The target is a bacterial fusion of alkaline phosphatase and a chaperone DnaJ domain-containing protein.

Target sequence: MLPLLFTPVTKGSGGSGGSGGSGRDLRAELPLTLEEAFHGGERVVEVAGRRVSVRIPPGVREGSVIRVPGMGGQGNPPGDLLLVVRLLPH

Starting binder sequence: DLYYNSNYRYIVNFLSEDEDDVERVAAELDAYDGVKVRRYFDEDDGIYELNITLRGSELSPDEVRRIIERKAPKGGEIFIIRIFDKAQ

Predicted starting complex, target first:
Amino acid sequence: MLPLLFTPVTKGSGGSGGSGGSGRDLRAELPLTLEEAFHGGERVVEVAGRRVSVRIPPGVREGSVIRVPGMGGQGNPPGDLLLVVRLLPH
Amino acid sequence: DLYYNSNYRYIVNFLSEDEDDVERVAAELDAYDGVKVRRYFDEDDGIYELNITLRGSELSPDEVRRIIERKAPKGGEIFIIRIFDKAQ
Repeated sequence: MLPLLFTPVTKGSGGSGGSGGSGRDLRAELPLTLEEAFHGGERVVEVAGRRVSVRIPPGVREGSVIRVPGMGGQGNPPGDLLLVVRLLPH
Repeated sequence: DLYYNSNYRYIVNFLSEDEDDVERVAAELDAYDGVKVRRYFDEDDGIYELNITLRGSELSPDEVRRIIERKAPKGGEIFIIRIFDKAQ
């Protein structure tokens, strides 16, 4: 029986991160105003001292996923960071 | 005041195989202002995941880590993610 309060997800990879294994994908909410979502823009993300600039395409919607390759958990290969757009109400 | 608004956001991911630990952490964090918790379970790996967004938050990422360490004695993985606006 699935846990009542947890949303099921599928990572797609055959293994979890561990010593010497593939890195985990990570998720982070990306809050945007409606104006920011309409125009798009850029953000800098930082994980474990690594920084990258990420383009936000114009017209992203609530729940749009922006994948940032290699910015997830450590591993070989490293996982990805998934930015999940959340539109701010005002 | 270090974690309210403007130029960046913190997200803390906590991953653990132990459902009871994860739920204890989530229940504690749900009570704090500016702390939003989303709960995921990876059916392929058997891993519970909390995504903890700090926006205008009473808690710093270090305080969140300390809560996790206290409430999740079996441990897990903790990742801290920062997001900034570019060219400020």

All structures and binding effects described here are computed predictions, and none is an experimental finding.

## Variant 1: Arg9Tyr

Arg9, in the binder's first strand, lies against target Pro31. The binder with Arg9Tyr is predicted to outbind the starting design by a wide margin, and becomes the best design so far. Tyrosine keeps the proline contact and adds a hydrogen bond to the backbone of target Glu29. A rigid ring that can cover proline while presenting a hydroxyl probably suits this site better than a flexible, charged chain.

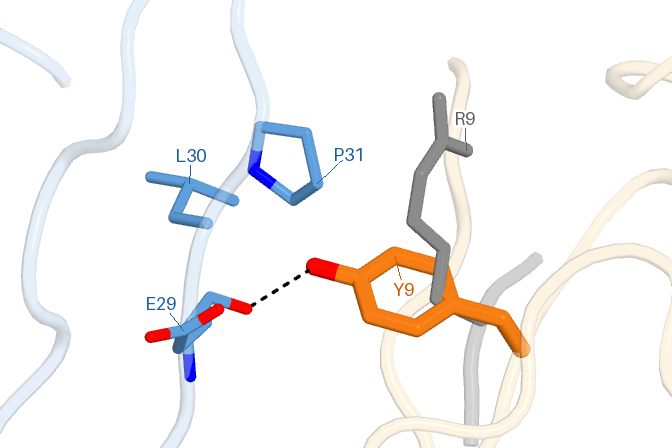
Arg9Tyr beside target Glu29, Leu30 and Pro31, with the old side chain gray, the new one orange and target residues blue. Only one of the repeated predictions is pictured each time, with dashes for its possible hydrogen bonds; the description keeps to bonds found in a majority of the models.

## Variant 2: Glu19Lys

Glu19, in the binder's first helix, only grazes target Met1, Leu2 and Pro3. In our computational screen, Glu19Lys is predicted to leave binding essentially unchanged, and is not kept. Lysine reaches target Phe6, but the position seems too peripheral for its charge to matter.

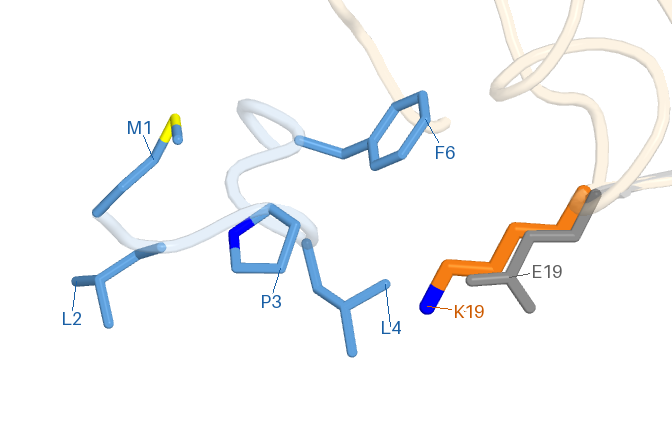
Glu19Lys with target Met1 to Leu4 and Phe6.

## Variant 3: Tyr48Met+Arg55Leu+Glu77Asp

Binder Tyr48 touches target Phe6, Arg55 touches target Pro31, and Glu77 forms a salt bridge with target Arg24. Where these three mutations are made, modelled affinity slips below that of the best design so far. Leu55 holds the proline, but Met48 and Asp77 lose their partners, and the binder shifts, breaking its Arg39 backbone bond to target Thr7. Aspartate may be too short for the salt bridge, although no mutation is isolated.

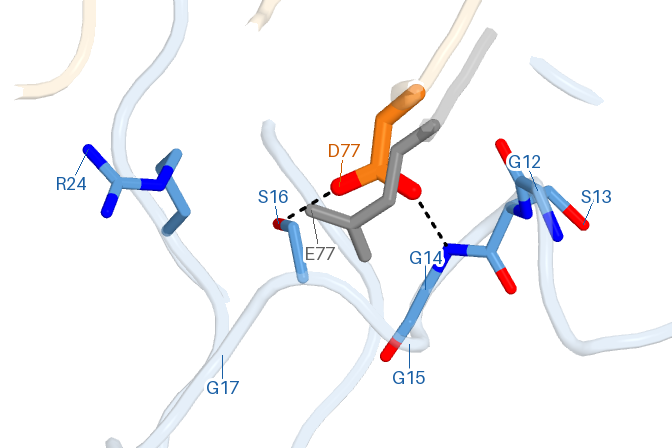
Glu77Asp with target Arg24 and Gly12 to Gly17.

## Variant 4: Glu23Asp

Glu23, in the binder's first helix, rests against target Phe6. The binder with Glu23Asp is predicted to underperform the best design so far. Aspartate finds no stable partner, the binder moves, and its Val22 and Arg39 also release Phe6. Since charge is conserved, the loss probably reflects shorter reach or aspartate's poorer fit in a helix.

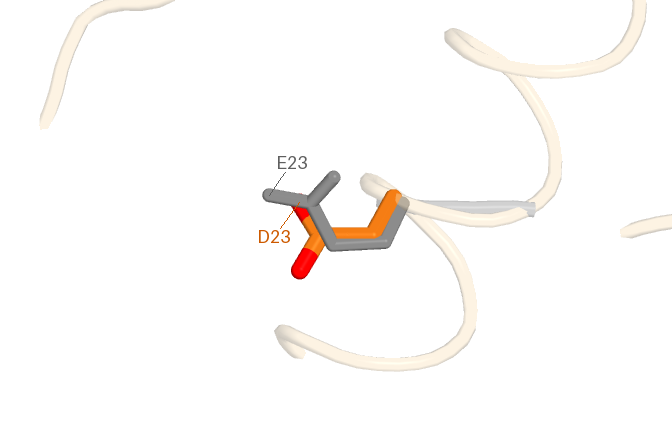
Glu23Asp, with the old binder superposed on the new pose and no target residue near enough to draw.

## Variant 5: Asn51Val

Asn51, in the binder's third strand, hydrogen-bonds to the backbone of target Arg27. The computation predicts that Asn51Val strengthens binding, and the mutation is carried forward. Valine packs against Arg27, while binder Glu49 now bonds to that residue's backbone. The likely benefit is a nonpolar, strand-favoring side chain gained while a neighbor supplies the lost polar contact.

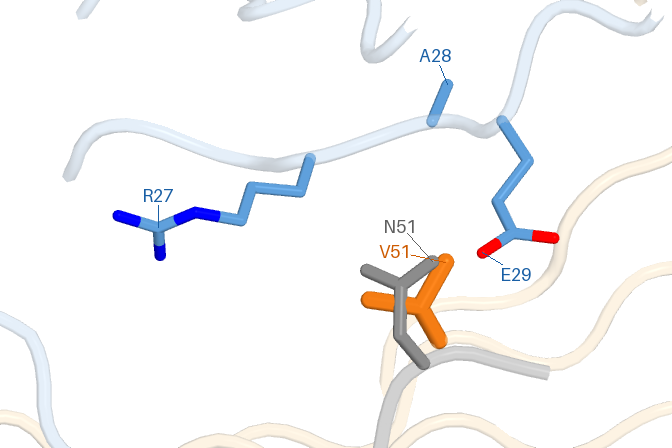
Asn51Val with target Arg27, Ala28 and Glu29.

## Variant 6: Glu19Arg

Binder Glu19 now has no persistent target contact. Where Glu19Arg is made, predicted affinity is preserved, and the best design so far stands. Arginine merely brushes target Phe6, again suggesting that charge here matters little.

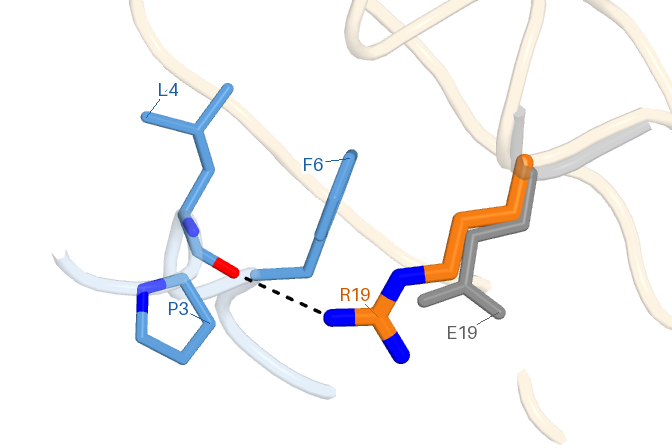
Glu19Arg with target Pro3, Leu4 and Phe6.

## Variant 7: Arg38Pro

Arg38, in the binder's second strand, forms a salt bridge with target Glu29 but also lies against the like-charged target Arg86. The binder with Arg38Pro roughly matches the best design so far in predicted binding, and is not adopted. Proline still touches Glu29, and losing an attraction and a repulsion together may cancel out.

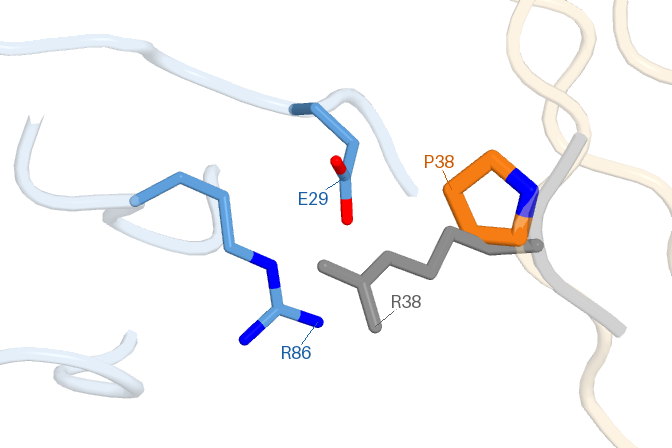
Arg38Pro with target Glu29 and Arg86.

## Variant 8: Tyr48Trp

Tyr48, in the binder's third strand, contacts target Phe6. In the screen, Tyr48Trp is predicted to leave binding about the same, so tyrosine stays. Tryptophan makes no lasting contact, but the binder repositions, bringing its Glu69 against Phe6 and its Leu15 against target Arg24 and Leu26. These contacts may compensate.

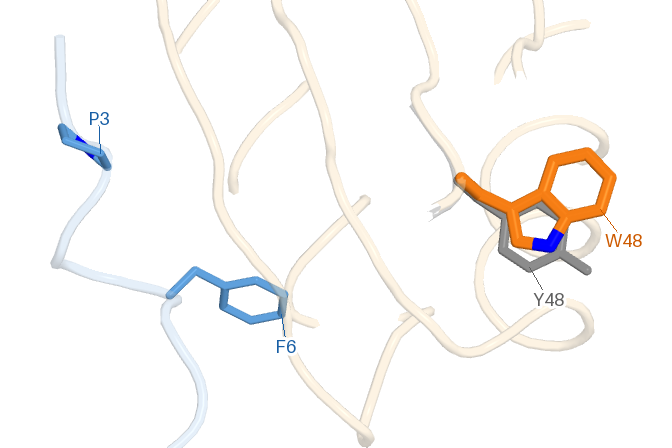
Tyr48Trp with target Pro3 and Phe6.

## Variant 9: Glu19Phe

Glu19Phe places an aromatic ring at a binder position that lacks a steady partner. Computed affinity holds level, and the mutation is not retained. Phenylalanine does pack against target Pro3 and Phe6, yet like lysine and arginine it brings no clear gain, perhaps because this end of the target is mobile.

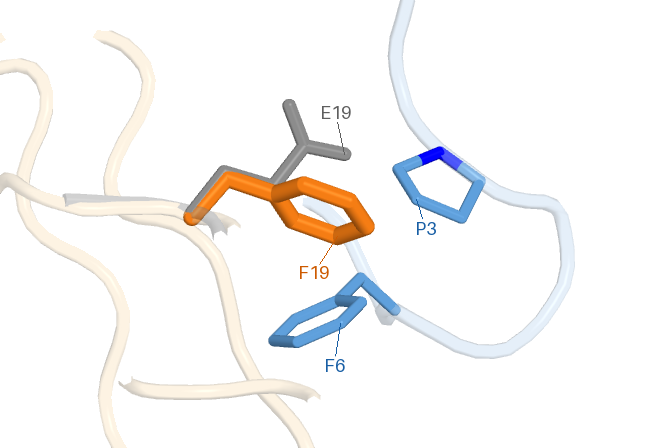
Glu19Phe with target Pro3 and Phe6.

## Variant 10: Arg82Val+Phe84Tyr+Lys86Glu

In the binder's fourth strand, Arg82 forms a salt bridge with target Glu46 near the like-charged target Arg51, and Phe84 touches target Val44 and Arg51. Binder Lys86 grazes target Arg43. The binder with these mutations is predicted to match the best design so far, which remains in place. Val82 gives up both charge interactions, Tyr84 hydrogen-bonds to Glu46, and Glu86 forms a salt bridge with Arg43. Backbone pairing to Val44 and Glu46 survives, and the side-chain gains and losses may balance.

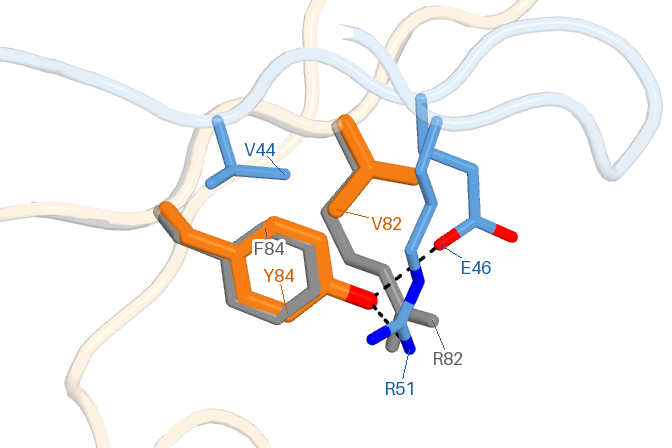
Arg82Val and Phe84Tyr with target Val44, Glu46 and Arg51.

## Variant 11: Phe41Tyr+Val51Met+Arg82Phe

Binder Phe41 pairs through its backbone with target Thr7 and Val9, Val51 touches target Arg27, and Arg82 pairs with target Glu46. Our screen predicts that this combination weakens binding. Tyr41 adds contact with target Phe6 and Met51 spreads across target Arg27 to Glu29, but Phe82 loses the salt bridge, and binder Glu49 loses its bond to the Arg27 backbone. Methionine may crowd that site, though the three effects cannot be separated.

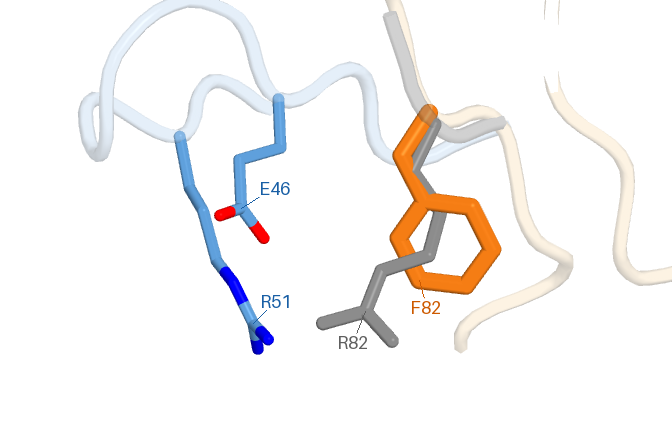
Arg82Phe with target Glu46 and Arg51.

## Variant 12: Asn13Val+Tyr40Arg+Phe84Ile

Binder Asn13 bonds to the backbone of target Arg27, Tyr40 touches target Thr7 and Arg27 and bonds to target Arg86, and Phe84 meets target Val44 and Arg51. Where all three are replaced, predicted affinity falls. Val13 loses the hydrogen bond, Arg40 puts positive charge beside Arg27, and Ile84 no longer reaches Arg51. The binder shifts, and its Tyr9 and Glu49 lose their bonds to the target backbone. Repulsion and lost hydrogen bonds are both plausible causes.

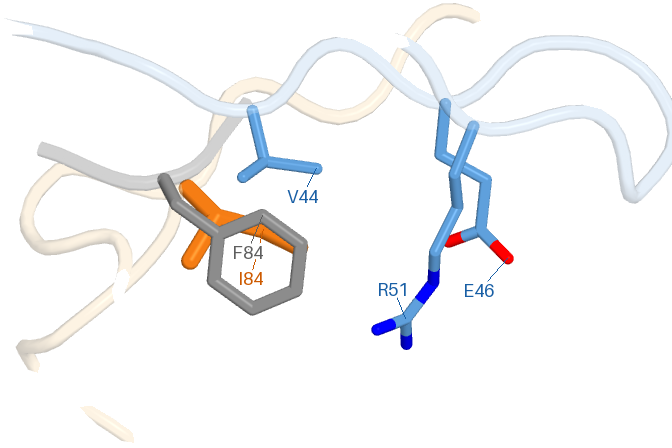
Phe84Ile with target Val44, Glu46 and Arg51.

## Variant 13: Arg82Glu+Phe84Tyr+Asp85Trp

Binder Arg82 and Phe84 lie along target Val44, Glu46 and Arg51, while Asp85 scarcely meets target Arg43. The binder with these mutations is expected to underperform the best design so far. Trp85 packs against Arg43, but Tyr84 misses Arg51, and Glu82 faces Glu46 with the same charge. That repulsion is the likeliest cause, since Tyr84 is tolerated in variant 10, although Trp85 may contribute.

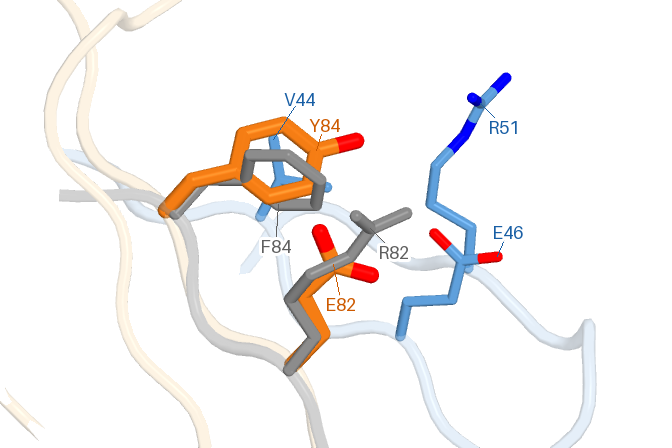
Arg82Glu and Phe84Tyr with target Val44, Glu46 and Arg51.

## Variant 14: Asp1Ser+Ile11Val+Phe84Glu

Binder Asp1 has no steady partner, Ile11 touches target Ala28, and Phe84 touches target Val44 and Arg51. In the screen, these mutations are predicted to strengthen binding, and all three are carried forward. Ser1 remains free and Val11 keeps Ala28. Glu84 leaves Arg51 but retains the pairing with Val44 and adds hydrogen bonds involving the backbone at target Arg43 and Val44. These bonds could explain the gain, but no variant isolates them.

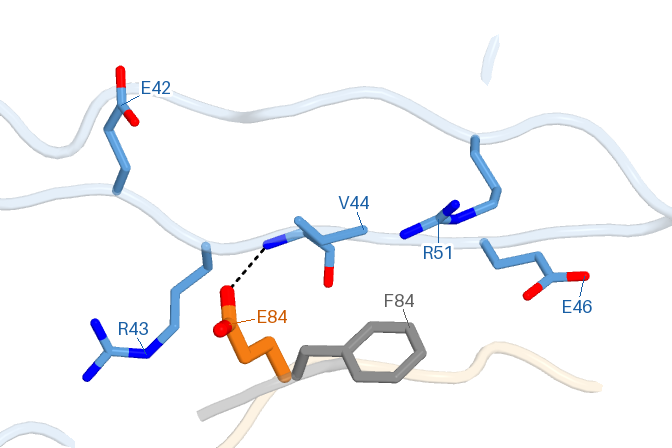
Phe84Glu with target Glu42, Arg43, Val44, Glu46 and Arg51.

## Variant 15: Ile83Thr

Ile83, in the binder's fourth strand, packs against target Val45. Where Ile83Thr is made, modelled affinity declines. Threonine only skims target Leu30, Val44 and Val45, so it is probably too small and polar for this hydrophobic patch.

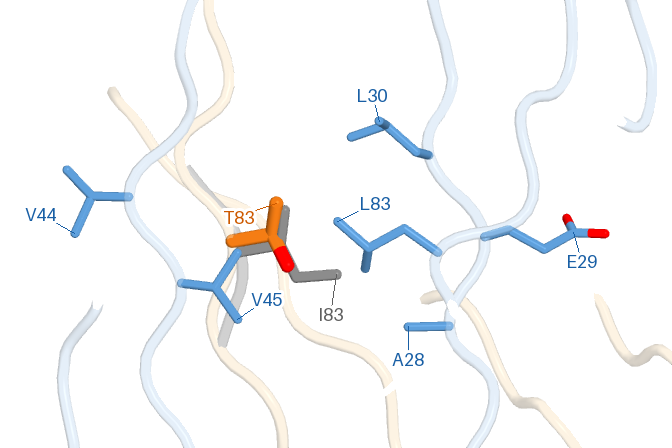
Ile83Thr with target Ala28 to Leu30, Val44, Val45 and Leu83.

## Variant 16: Tyr9Asn+Ile83Glu+Glu84Asp

Binder Tyr9 engages target Glu29 and Pro31, Ile83 meets target Val45, and Glu84 bonds to target Arg43 and Val44. The binder with these three mutations is predicted to fall far short of the best design so far. Asn9 loses the hydrogen bond and most of the proline contact, while Glu83 brings charge to a nonpolar patch it hardly touches. Asp84 gains a salt bridge with target Arg51 but releases Arg43. Variants 1 and 15 suggest that positions 9 and 83 both contribute to the loss.

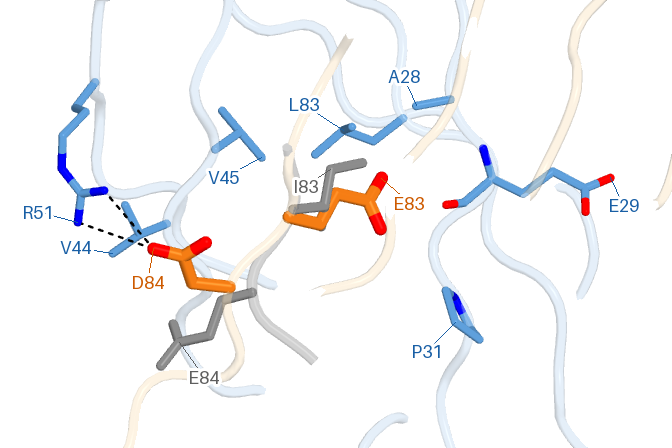
Ile83Glu and Glu84Asp with target Ala28, Glu29, Pro31, Val44, Val45, Arg51 and Leu83.

## The resulting design

The best design overall is variant 14, which carries Asp1Ser+Arg9Tyr+Ile11Val+Asn51Val+Phe84Glu. It is predicted to bind far better than the starting design, with a confidently modelled interface.

Final binder sequence: SLYYNSNYYYVVNFLSEDEDDVERVAAELDAYDGVKVRRYFDEDDGIYELVITLRGSELSPDEVRRIIERKAPKGGEIFIIRIEDKAQ

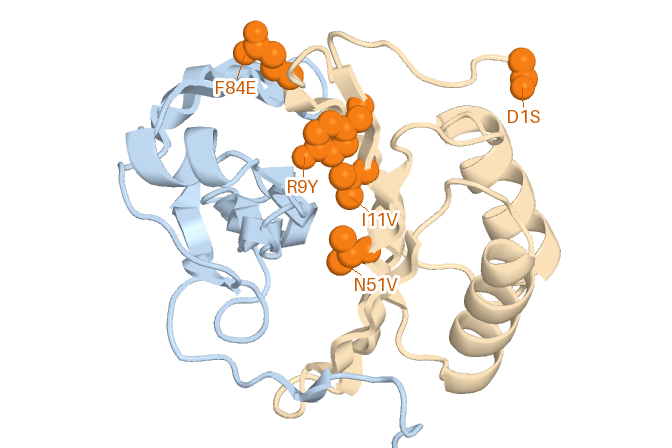
The final complex, with the target pale blue, the binder pale orange and the mutated side chains as orange spheres.

The predictions favor a binder that pairs backbones with two target segments: binder residues 39 to 43 with target Thr7 and Val9, and binder 82 and 84 with target Glu46 and Val44. The clearest side-chain preferences are tyrosine at binder position 9, against target Glu29 and Pro31; compact, nonpolar valine at 51, against target Arg27; isoleucine at 83, against target Val45; and glutamate rather than aspartate at 23, beside target Phe6. Evidence from combined mutations also supports glutamate at binder 84 and preserving the bonds from binder Asn13 and Glu49 to the target Arg27 backbone.

Binder positions 19, 38 and 48 tolerate the single substitutions tried, without predicted gain. The predictions disfavor polar residues at binder 83 and, less certainly, like charges at binder 40 and 82, which face target Arg27 and Glu46.